The surface this binder covers on CutA, a bacterial divalent-cation tolerance protein, is built from helices and neighboring loops and strands, with nonpolar side chains set among many acidic ones.

The target sequence: MSHSTRMLFCTCGDEQEASALAHYLIEEKLAACVNIIPKVQSVYEWNGKVESDTELLLIIKTSKLKLQSLKDAIKQKHSYDSPELISFKIDDGLPEYLSWIEAQTK

The starting minibinder, 86 residues long: GKLEEAERRSRRAIFEIGFLTRKIKRFEKLMGKLRAVLEAGPGAPDYDEAVEDLISSLEASSRSIEQQKVDVARAIADFERAVAAL

This is the structural model for those sequences.
Amino acid sequence: MSHSTRMLFCTCGDEQEASALAHYLIEEKLAACVNIIPKVQSVYEWNGKVESDTELLLIIKTSKLKLQSLKDAIKQKHSYDSPELISFKIDDGLPEYLSWIEAQTK
Amino acid sequence: GKLEEAERRSRRAIFEIGFLTRKIKRFEKLMGKLRAVLEAGPGAPDYDEAVEDLISSLEASSRSIEQQKVDVARAIADFERAVAAL
């Protein structure tokens, strides 16, 4: 595999925030593409109790080159102090698509 | 051209203002939680830890708001410069 591409998951509690983050990342060339999934249920334990919230999920595609800058931007812009933001290496895909991700995030 | 650039800068400024507004709403929510803990009083379980945690969160939120104000100011200045170039 000749590409160094990344996929990240990030959650937001607000549709306007999700849209604003997605547009910011694209316009700043920190991401090539952002999918917004409008409804996810987040279940977790907090203060000894299991809680549930409805949120939105951003699926963000970017390059290794922009990974750190993208994480910094999300941390800075997100309304939460410690937002959910995790990254995965993209192991394989259509070569033209992976090349496009890298081209959009130079 | 120049009009499209000014329009893009306008949208960016609106996004940056939105980021600030959401951070202020978060700060207000944390203040409400702190008020509730204080009203429950020192006899409530884990009172000292709850107060300390909320104060720490408010300090982080305040710092985040101050940082975002800089981004808003920059976005507005960029927009004004783009308008001046029309």

At the start, the binder's first helix lays Phe15 and Phe19 around the target's Ala20, while binder residues Glu16, Gln68 and Asp71 make polar contacts with the target's Lys77. Each step alters the baseline, the best design so far; substituted residues are always the binder's, and the partners they contact are the target's. All structures and effects here come from computation, and none from experiment.

## Position 23

What happens on changing lysine 23 to tyrosine in the first helix? The substitution is predicted to weaken binding. Lys23 lies against Lys77 and hydrogen-bonds to the backbone of Gln76 and His78, which a rigid ring may be unable to reach. The variant cannot be placed reliably, so its contacts are unknown, and lysine stays.

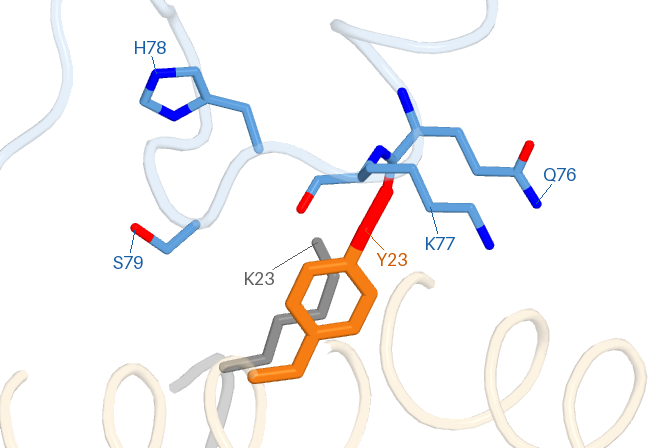
Lysine 23 to tyrosine near Gln76, Lys77, His78 and Ser79, with the old side chain gray, the new one orange and target residues blue. Only one of the repeated predictions is pictured each time, with dashes for its possible hydrogen bonds; the text counts only contacts that most of the models share.

## Position 16

And a charge reversal, glutamate 16 to arginine? This is expected to hurt. Glu16 forms a salt bridge with Lys77, so arginine probably turns attraction into repulsion, though no dependable model of the complex emerges. Glutamate remains.

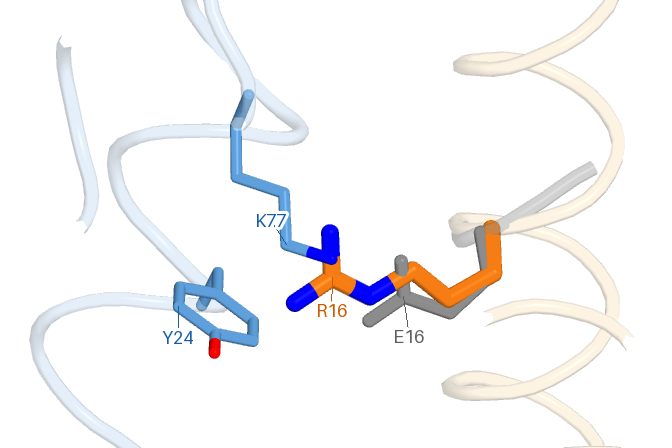
Glutamate 16 to arginine, overlaid on the baseline pose, near target Tyr24 and Lys77.

## Position 57

Does serine 57 to lysine, in the second helix, matter? Predicted binding is about the same. Serine only grazes Asp81, and lysine grazes Asp81 and Trp46 without forming a salt bridge. Nearby opposite charges need not pair, and the baseline keeps serine.

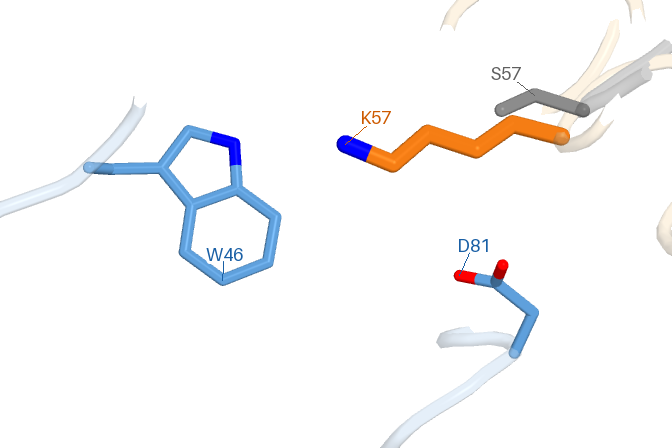
Serine 57 to lysine near target Trp46 and Asp81.

## Positions 15, 19, 57 and 68

What about phenylalanine 15 to tyrosine, phenylalanine 19 to tyrosine, serine 57 to proline and glutamine 68 to isoleucine? Together they are predicted to weaken binding, and all are dropped. Without a reliable pose, we have only suspects: a hydroxyl where Phe19 meets nonpolar Ala20 and Leu21, a proline within a helix, and an isoleucine unable to copy Gln68's hydrogen bond to Lys77.

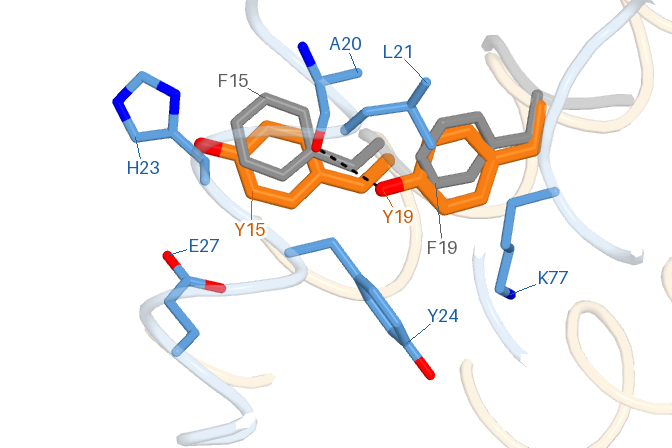
Phenylalanines 19 and 15 to tyrosine near target Ala20, Leu21, His23 and Lys77.

## Positions 15, 19, 26 and 60

How do smaller side chains fare, with phenylalanine 15 to valine, phenylalanine 19 to serine and arginine 26 to valine, alongside alanine 60 to serine? The set is expected to hurt. Arg26 and Ala60 hardly reach the target, so the likelier cost is losing the rings that cover Ala20, Leu21 and His23. The new arrangement is uncertain, and the baseline stands.

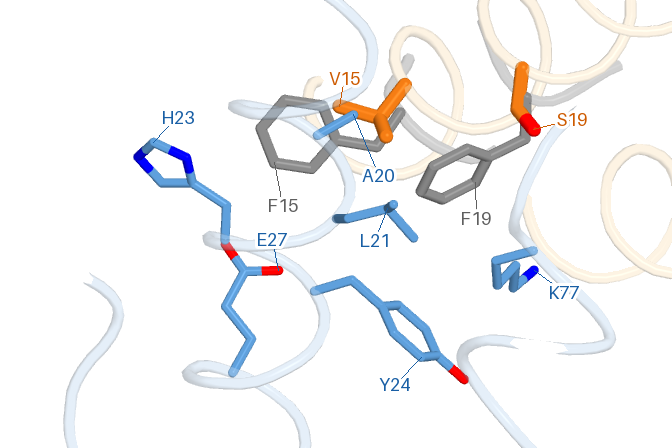
Phenylalanine 19 to serine and phenylalanine 15 to valine near target Ala20, Leu21 and His23.

## Positions 12, 16, 19 and 71

What follows from arginine 12 to valine, glutamate 16 to serine, phenylalanine 19 to tryptophan and aspartate 71 to histidine? Weaker binding is predicted, so none is kept. The step removes the charges that link Arg12 to Glu27 and Glu28, and Glu16 and Asp71 to Lys77, while enlarging a packed ring. Any of these could matter, and no trustworthy pose separates them.

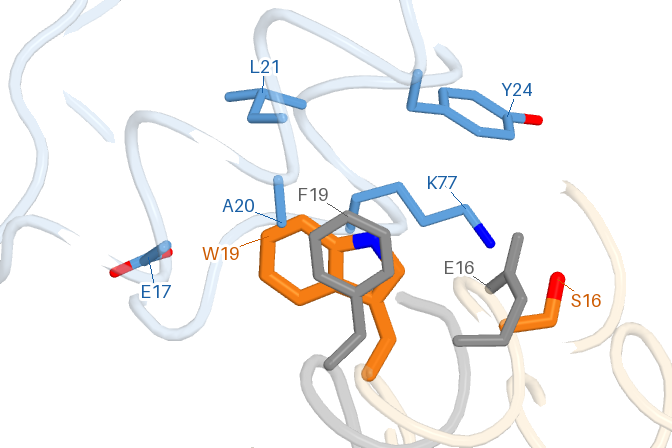
Phenylalanine 19 to tryptophan and glutamate 16 to serine near target Ala20, Leu21 and Lys77.

## Position 26

What does arginine 26 to tyrosine do? It is predicted to strengthen binding and enters the baseline. Arginine only skims a target loop, whereas tyrosine rests on Ser79, Tyr80 and Asp81 and hydrogen-bonds to Asp81. A ring with a polar tip seems to suit this loop. The binder's Leu54 also meets Trp46 and its Ser57 bonds to Asp81, although its Arg12 loses packing against Glu28.

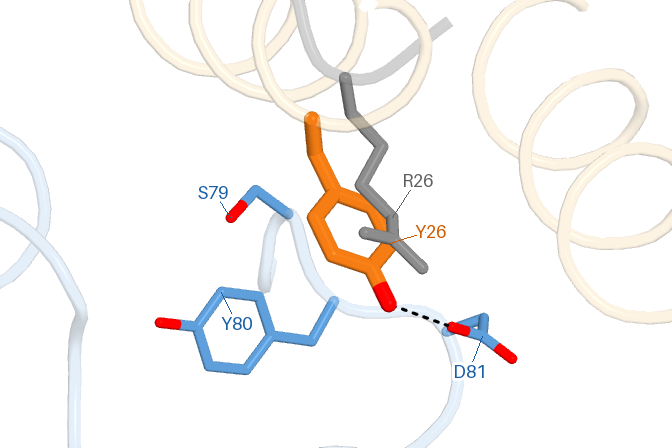
Arginine 26 to tyrosine near target Ser79, Tyr80 and Asp81.

## Positions 23, 57, 60 and 67

Where do lysine 23 to glutamine, serine 57 to aspartate, alanine 60 to arginine and glutamine 67 to asparagine lead? They are expected to hurt badly and are discarded. Arg60 gains a salt bridge to Asp81, but Asp57 puts a negative charge beside that same acid, where serine offers a hydrogen bond. Gln23 still bonds to the target backbone but lacks lysine's packing, and Asn67 stays peripheral. The losses apparently outweigh the new bridge.

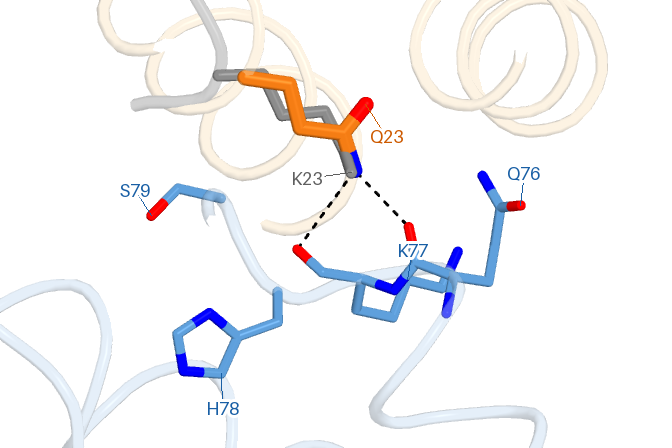
Lysine 23 to glutamine near target Gln76, Lys77, His78 and Ser79.

## Positions 18 and 46

How about glycine 18 to threonine with aspartate 46 to phenylalanine? The pair is expected to help, and both carry forward. Thr18 reaches Ala20, where glycine makes no lasting contact, and Phe46, in the binder's loop, covers Asn47 and Gly48, which aspartate only brushes. The binder's Phe15 adds packing against Tyr24, while its Gln68 loses the bond to Lys77. Broader packing is a plausible cause, but neither substitution is tested alone.

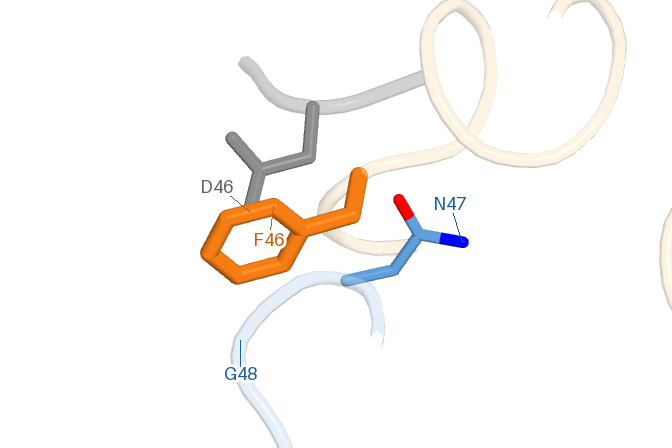
Aspartate 46 to phenylalanine near target Asn47 and Gly48.

## Position 15

What does phenylalanine 15 to tyrosine do by itself? Little change in binding is predicted. The ring stays against His23, Tyr24 and Glu27, gaining a hydrogen bond to Glu27 but leaving Ala20. These effects may cancel, and the baseline retains phenylalanine.

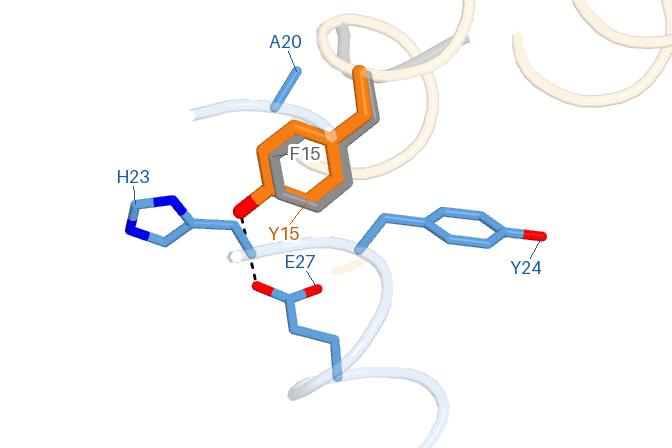
Phenylalanine 15 to tyrosine near target Ala20, His23, Tyr24 and Glu27.

## Position 22

What if we change arginine 22 to alanine? This is predicted to strengthen binding, and alanine is adopted. Arginine's salt bridge to Asp14 and hydrogen bond to Gln16 disappear, while packing against Glu17 survives. But the binder's Lys25 now pairs with Asp14, its Thr18 meets Gln16, and its Lys33 pairs with Glu51. A small side chain may let the others settle better, so a residue's own contacts are an incomplete guide to its worth.

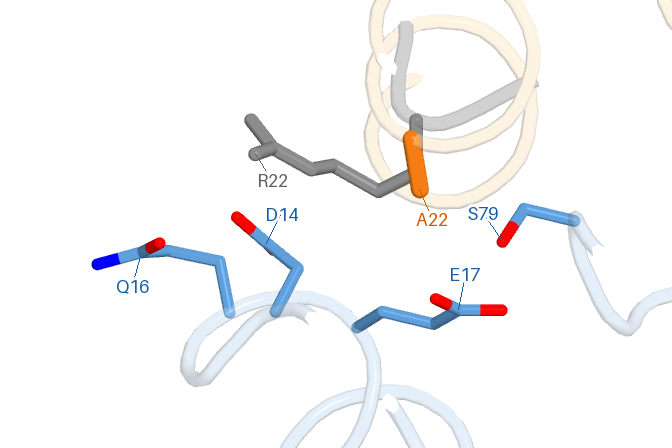
Arginine 22 to alanine near target Asp14, Gln16 and Glu17.

## Positions 33 and 37

What comes of lysine 33 to alanine with valine 37 to tryptophan? Expected binding holds about level. The salt bridge to Glu51 goes, while Trp37 settles against Trp46, which valine scarcely reaches. One may offset the other, and neither is retained.

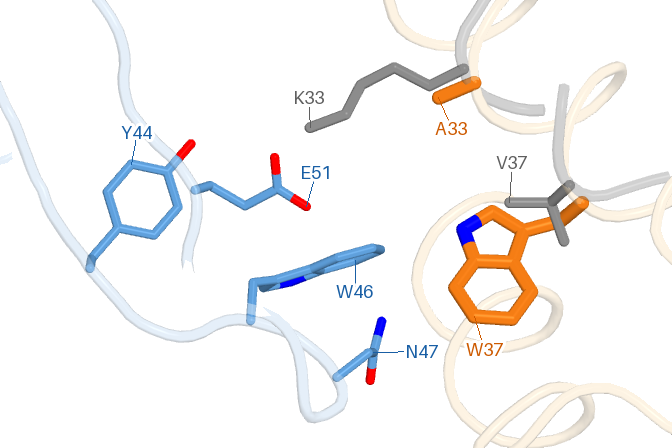
Lysine 33 to alanine and valine 37 to tryptophan near target Trp46 and Glu51.

## Positions 15, 19, 33 and 64

And phenylalanine 15 to tryptophan, phenylalanine 19 to leucine, lysine 33 to arginine and serine 64 to asparagine? The combination is predicted to weaken binding, leaving the baseline in place. Arg33 keeps the bridge to Glu51 and adds contacts with Tyr44 and Trp46, while Asn64 remains marginal. However, positions 15 and 19 both lose Tyr24, and the binder's Lys23 loses its bond to the His78 backbone. Those losses may dominate.

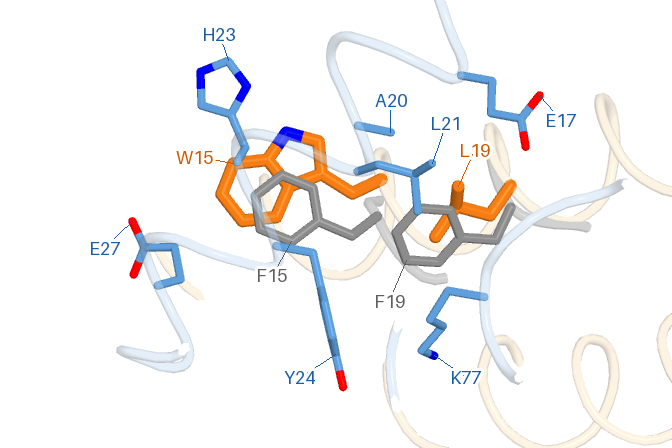
Phenylalanine 19 to leucine and phenylalanine 15 to tryptophan near target Ala20, Leu21, His23 and Tyr24.

## Position 9

Does arginine 9 to lysine register? It leaves predicted binding essentially unchanged. Neither side chain holds a contact with the target, and the charge is the same. Arginine stays.

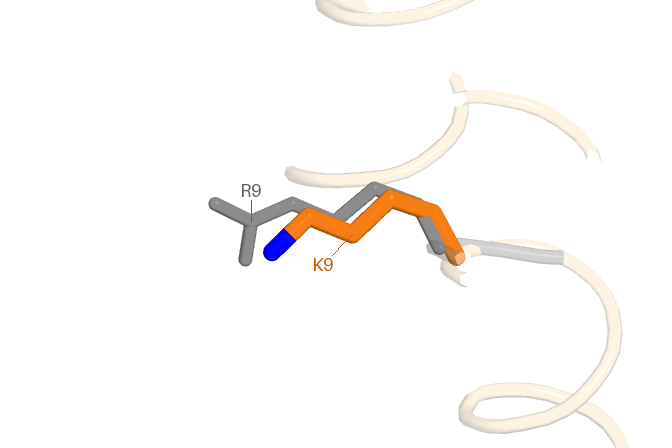
Arginine 9 to lysine, with no target residue close enough to show.

## Positions 19 and 46

What of phenylalanine 19 to lysine with phenylalanine 46 to glutamine? They are predicted to weaken binding sharply, and both are rejected. Phe19 nestles among Ala20, Leu21, Tyr24 and Lys77, so lysine would bring a charge into a largely nonpolar site beside another lysine. Glutamine also removes the ring covering Asn47 and Gly48. Both explanations are inferences, as the variant has no credible placement.

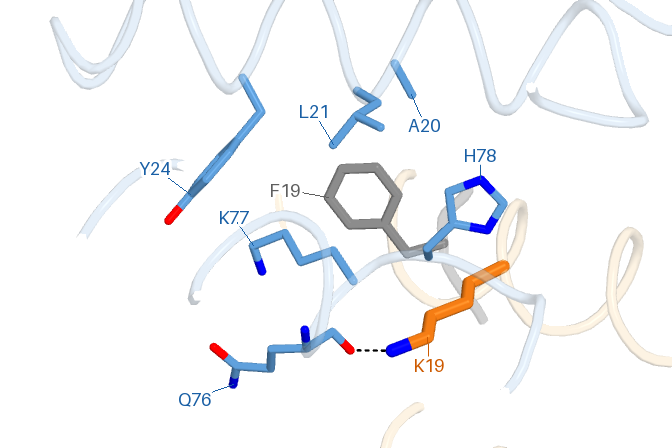
Phenylalanine 19 to lysine near target Ala20, Leu21, Tyr24 and Lys77.

## Positions 22, 26, 49 and 53

How does the design take alanine 22 to isoleucine, tyrosine 26 to lysine, glutamate 49 to proline and aspartate 53 to glutamate? This step is expected to hurt greatly and is set aside. Its contacts cannot be modelled with confidence. Losing Tyr26's fit against Ser79, Tyr80 and Asp81 is one candidate, and crowding near Glu17 another. Positions 49 and 53 hardly meet the target, though proline could disturb the second helix.

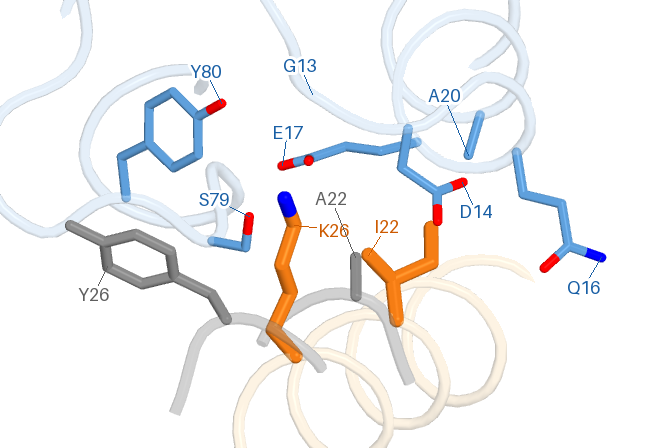
Tyrosine 26 to lysine and alanine 22 to isoleucine near target Glu17, Ser79 and Tyr80.

## Positions 9, 15, 68 and 86

What results from arginine 9 to glutamine, phenylalanine 15 to tyrosine, glutamine 68 to glutamate and leucine 86 to serine? The group is expected to help and becomes the baseline. Glu68 turns a glancing contact into a salt bridge with Lys77, and Tyr15 hydrogen-bonds to Glu27, though the binder's Lys23 loses its bond to the His78 backbone. Positions 9 and 86 make no lasting contact, and Tyr15 alone changes little in an earlier step, so Glu68 is a likely but unproven contributor.

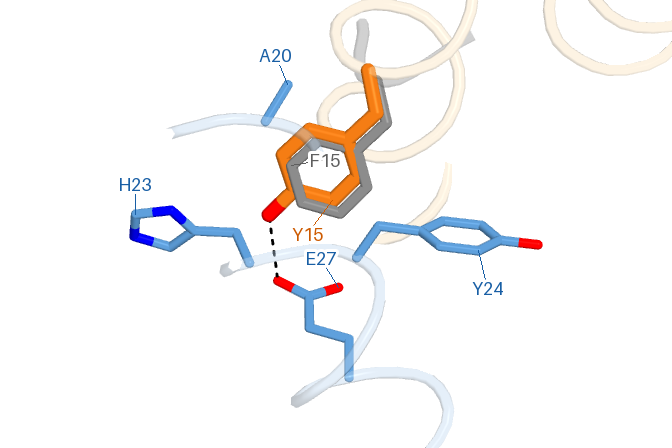
Phenylalanine 15 to tyrosine near target Ala20, His23, Tyr24 and Glu27.

## Positions 29 and 68

What happens with lysine 29 to histidine and glutamate 68 to lysine? Binding is predicted to weaken, so neither stays. Position 29 loses its salt bridge to Asp53, and position 68 trades its bridge to Lys77 for a hydrogen bond to the Gln76 backbone. The binder's Lys23 shifts toward Ser79 and Asp81, and its Tyr26 loses the bond to Asp81. The broken charge pairs probably contribute.

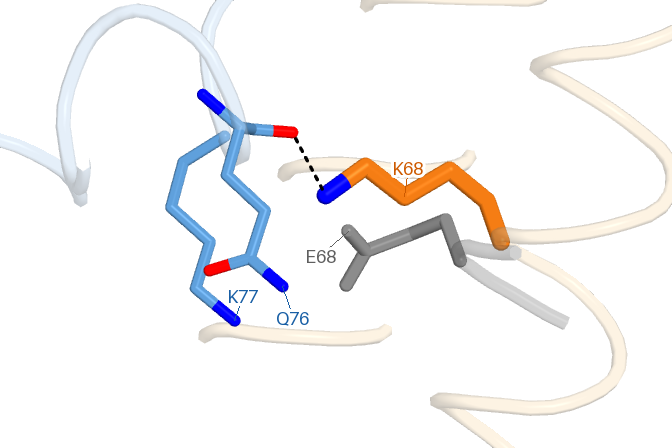
Glutamate 68 to lysine near target Gln76 and Lys77.

## Position 26 again

Does ring size matter in going from tyrosine 26 to tryptophan? Predicted binding is much the same. Tryptophan also lies against Ser79 and Tyr80 and hydrogen-bonds to Asp81, suggesting that either aromatic donor serves. Tyrosine is kept.

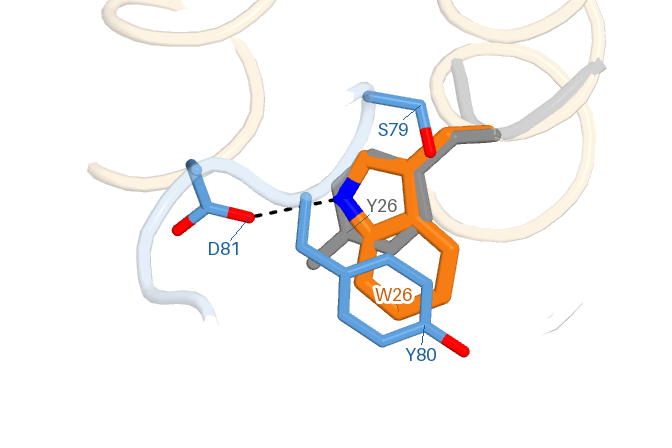
Tyrosine 26 to tryptophan near target Ser79, Tyr80 and Asp81.

## What CutA wants from a binder

The best design is the baseline set by the step at positions 9, 15, 68 and 86, and it is predicted to bind far better than the start. It carries Gln9, Tyr15, Thr18, Ala22, Tyr26, Phe46, Glu68 and Ser86.

Its sequence: GKLEEAERQSRRAIYEITFLTAKIKYFEKLMGKLRAVLEAGPGAPFYDEAVEDLISSLEASSRSIEQEKVDVARAIADFERAVAAS

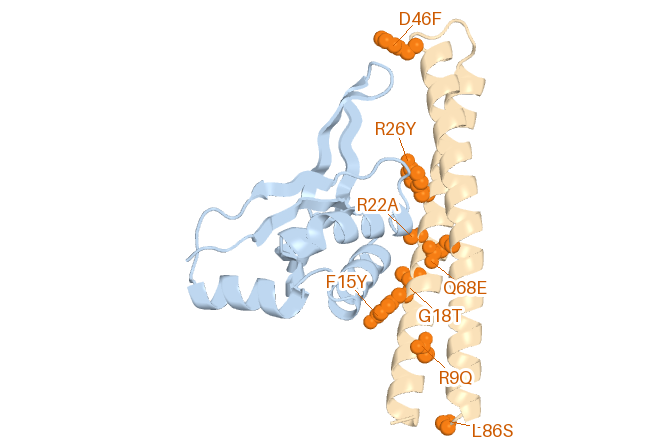
The final complex, with the target pale blue, the binder pale orange and side chains that differ from the start as orange spheres.

The predictions favor an aromatic center on the binder's first helix: phenylalanine at 19 against the target's Ala20, Leu21 and Tyr24, phenylalanine or tyrosine at 15, and tyrosine or tryptophan at 26 to cover the target's loop and bond to Asp81. They prefer alanine to arginine at 22 and, as a pair, favor Thr18 and Phe46.

Around that center they favor complementary charges, with binder acids at 16, 68 and 71 facing the target's Lys77, and binder lysines at 25, 29 and 33 facing Asp14, Asp53 and Glu51. The binder's Lys23 supplies a hydrogen bond to the target backbone.

They disfavor arginine at 16 and tyrosine at 23. On the less direct evidence of combined substitutions, they also argue against a small or charged residue at 19, a positive charge at 68, an acid at 57 beside the target's Asp81, and proline in the second helix.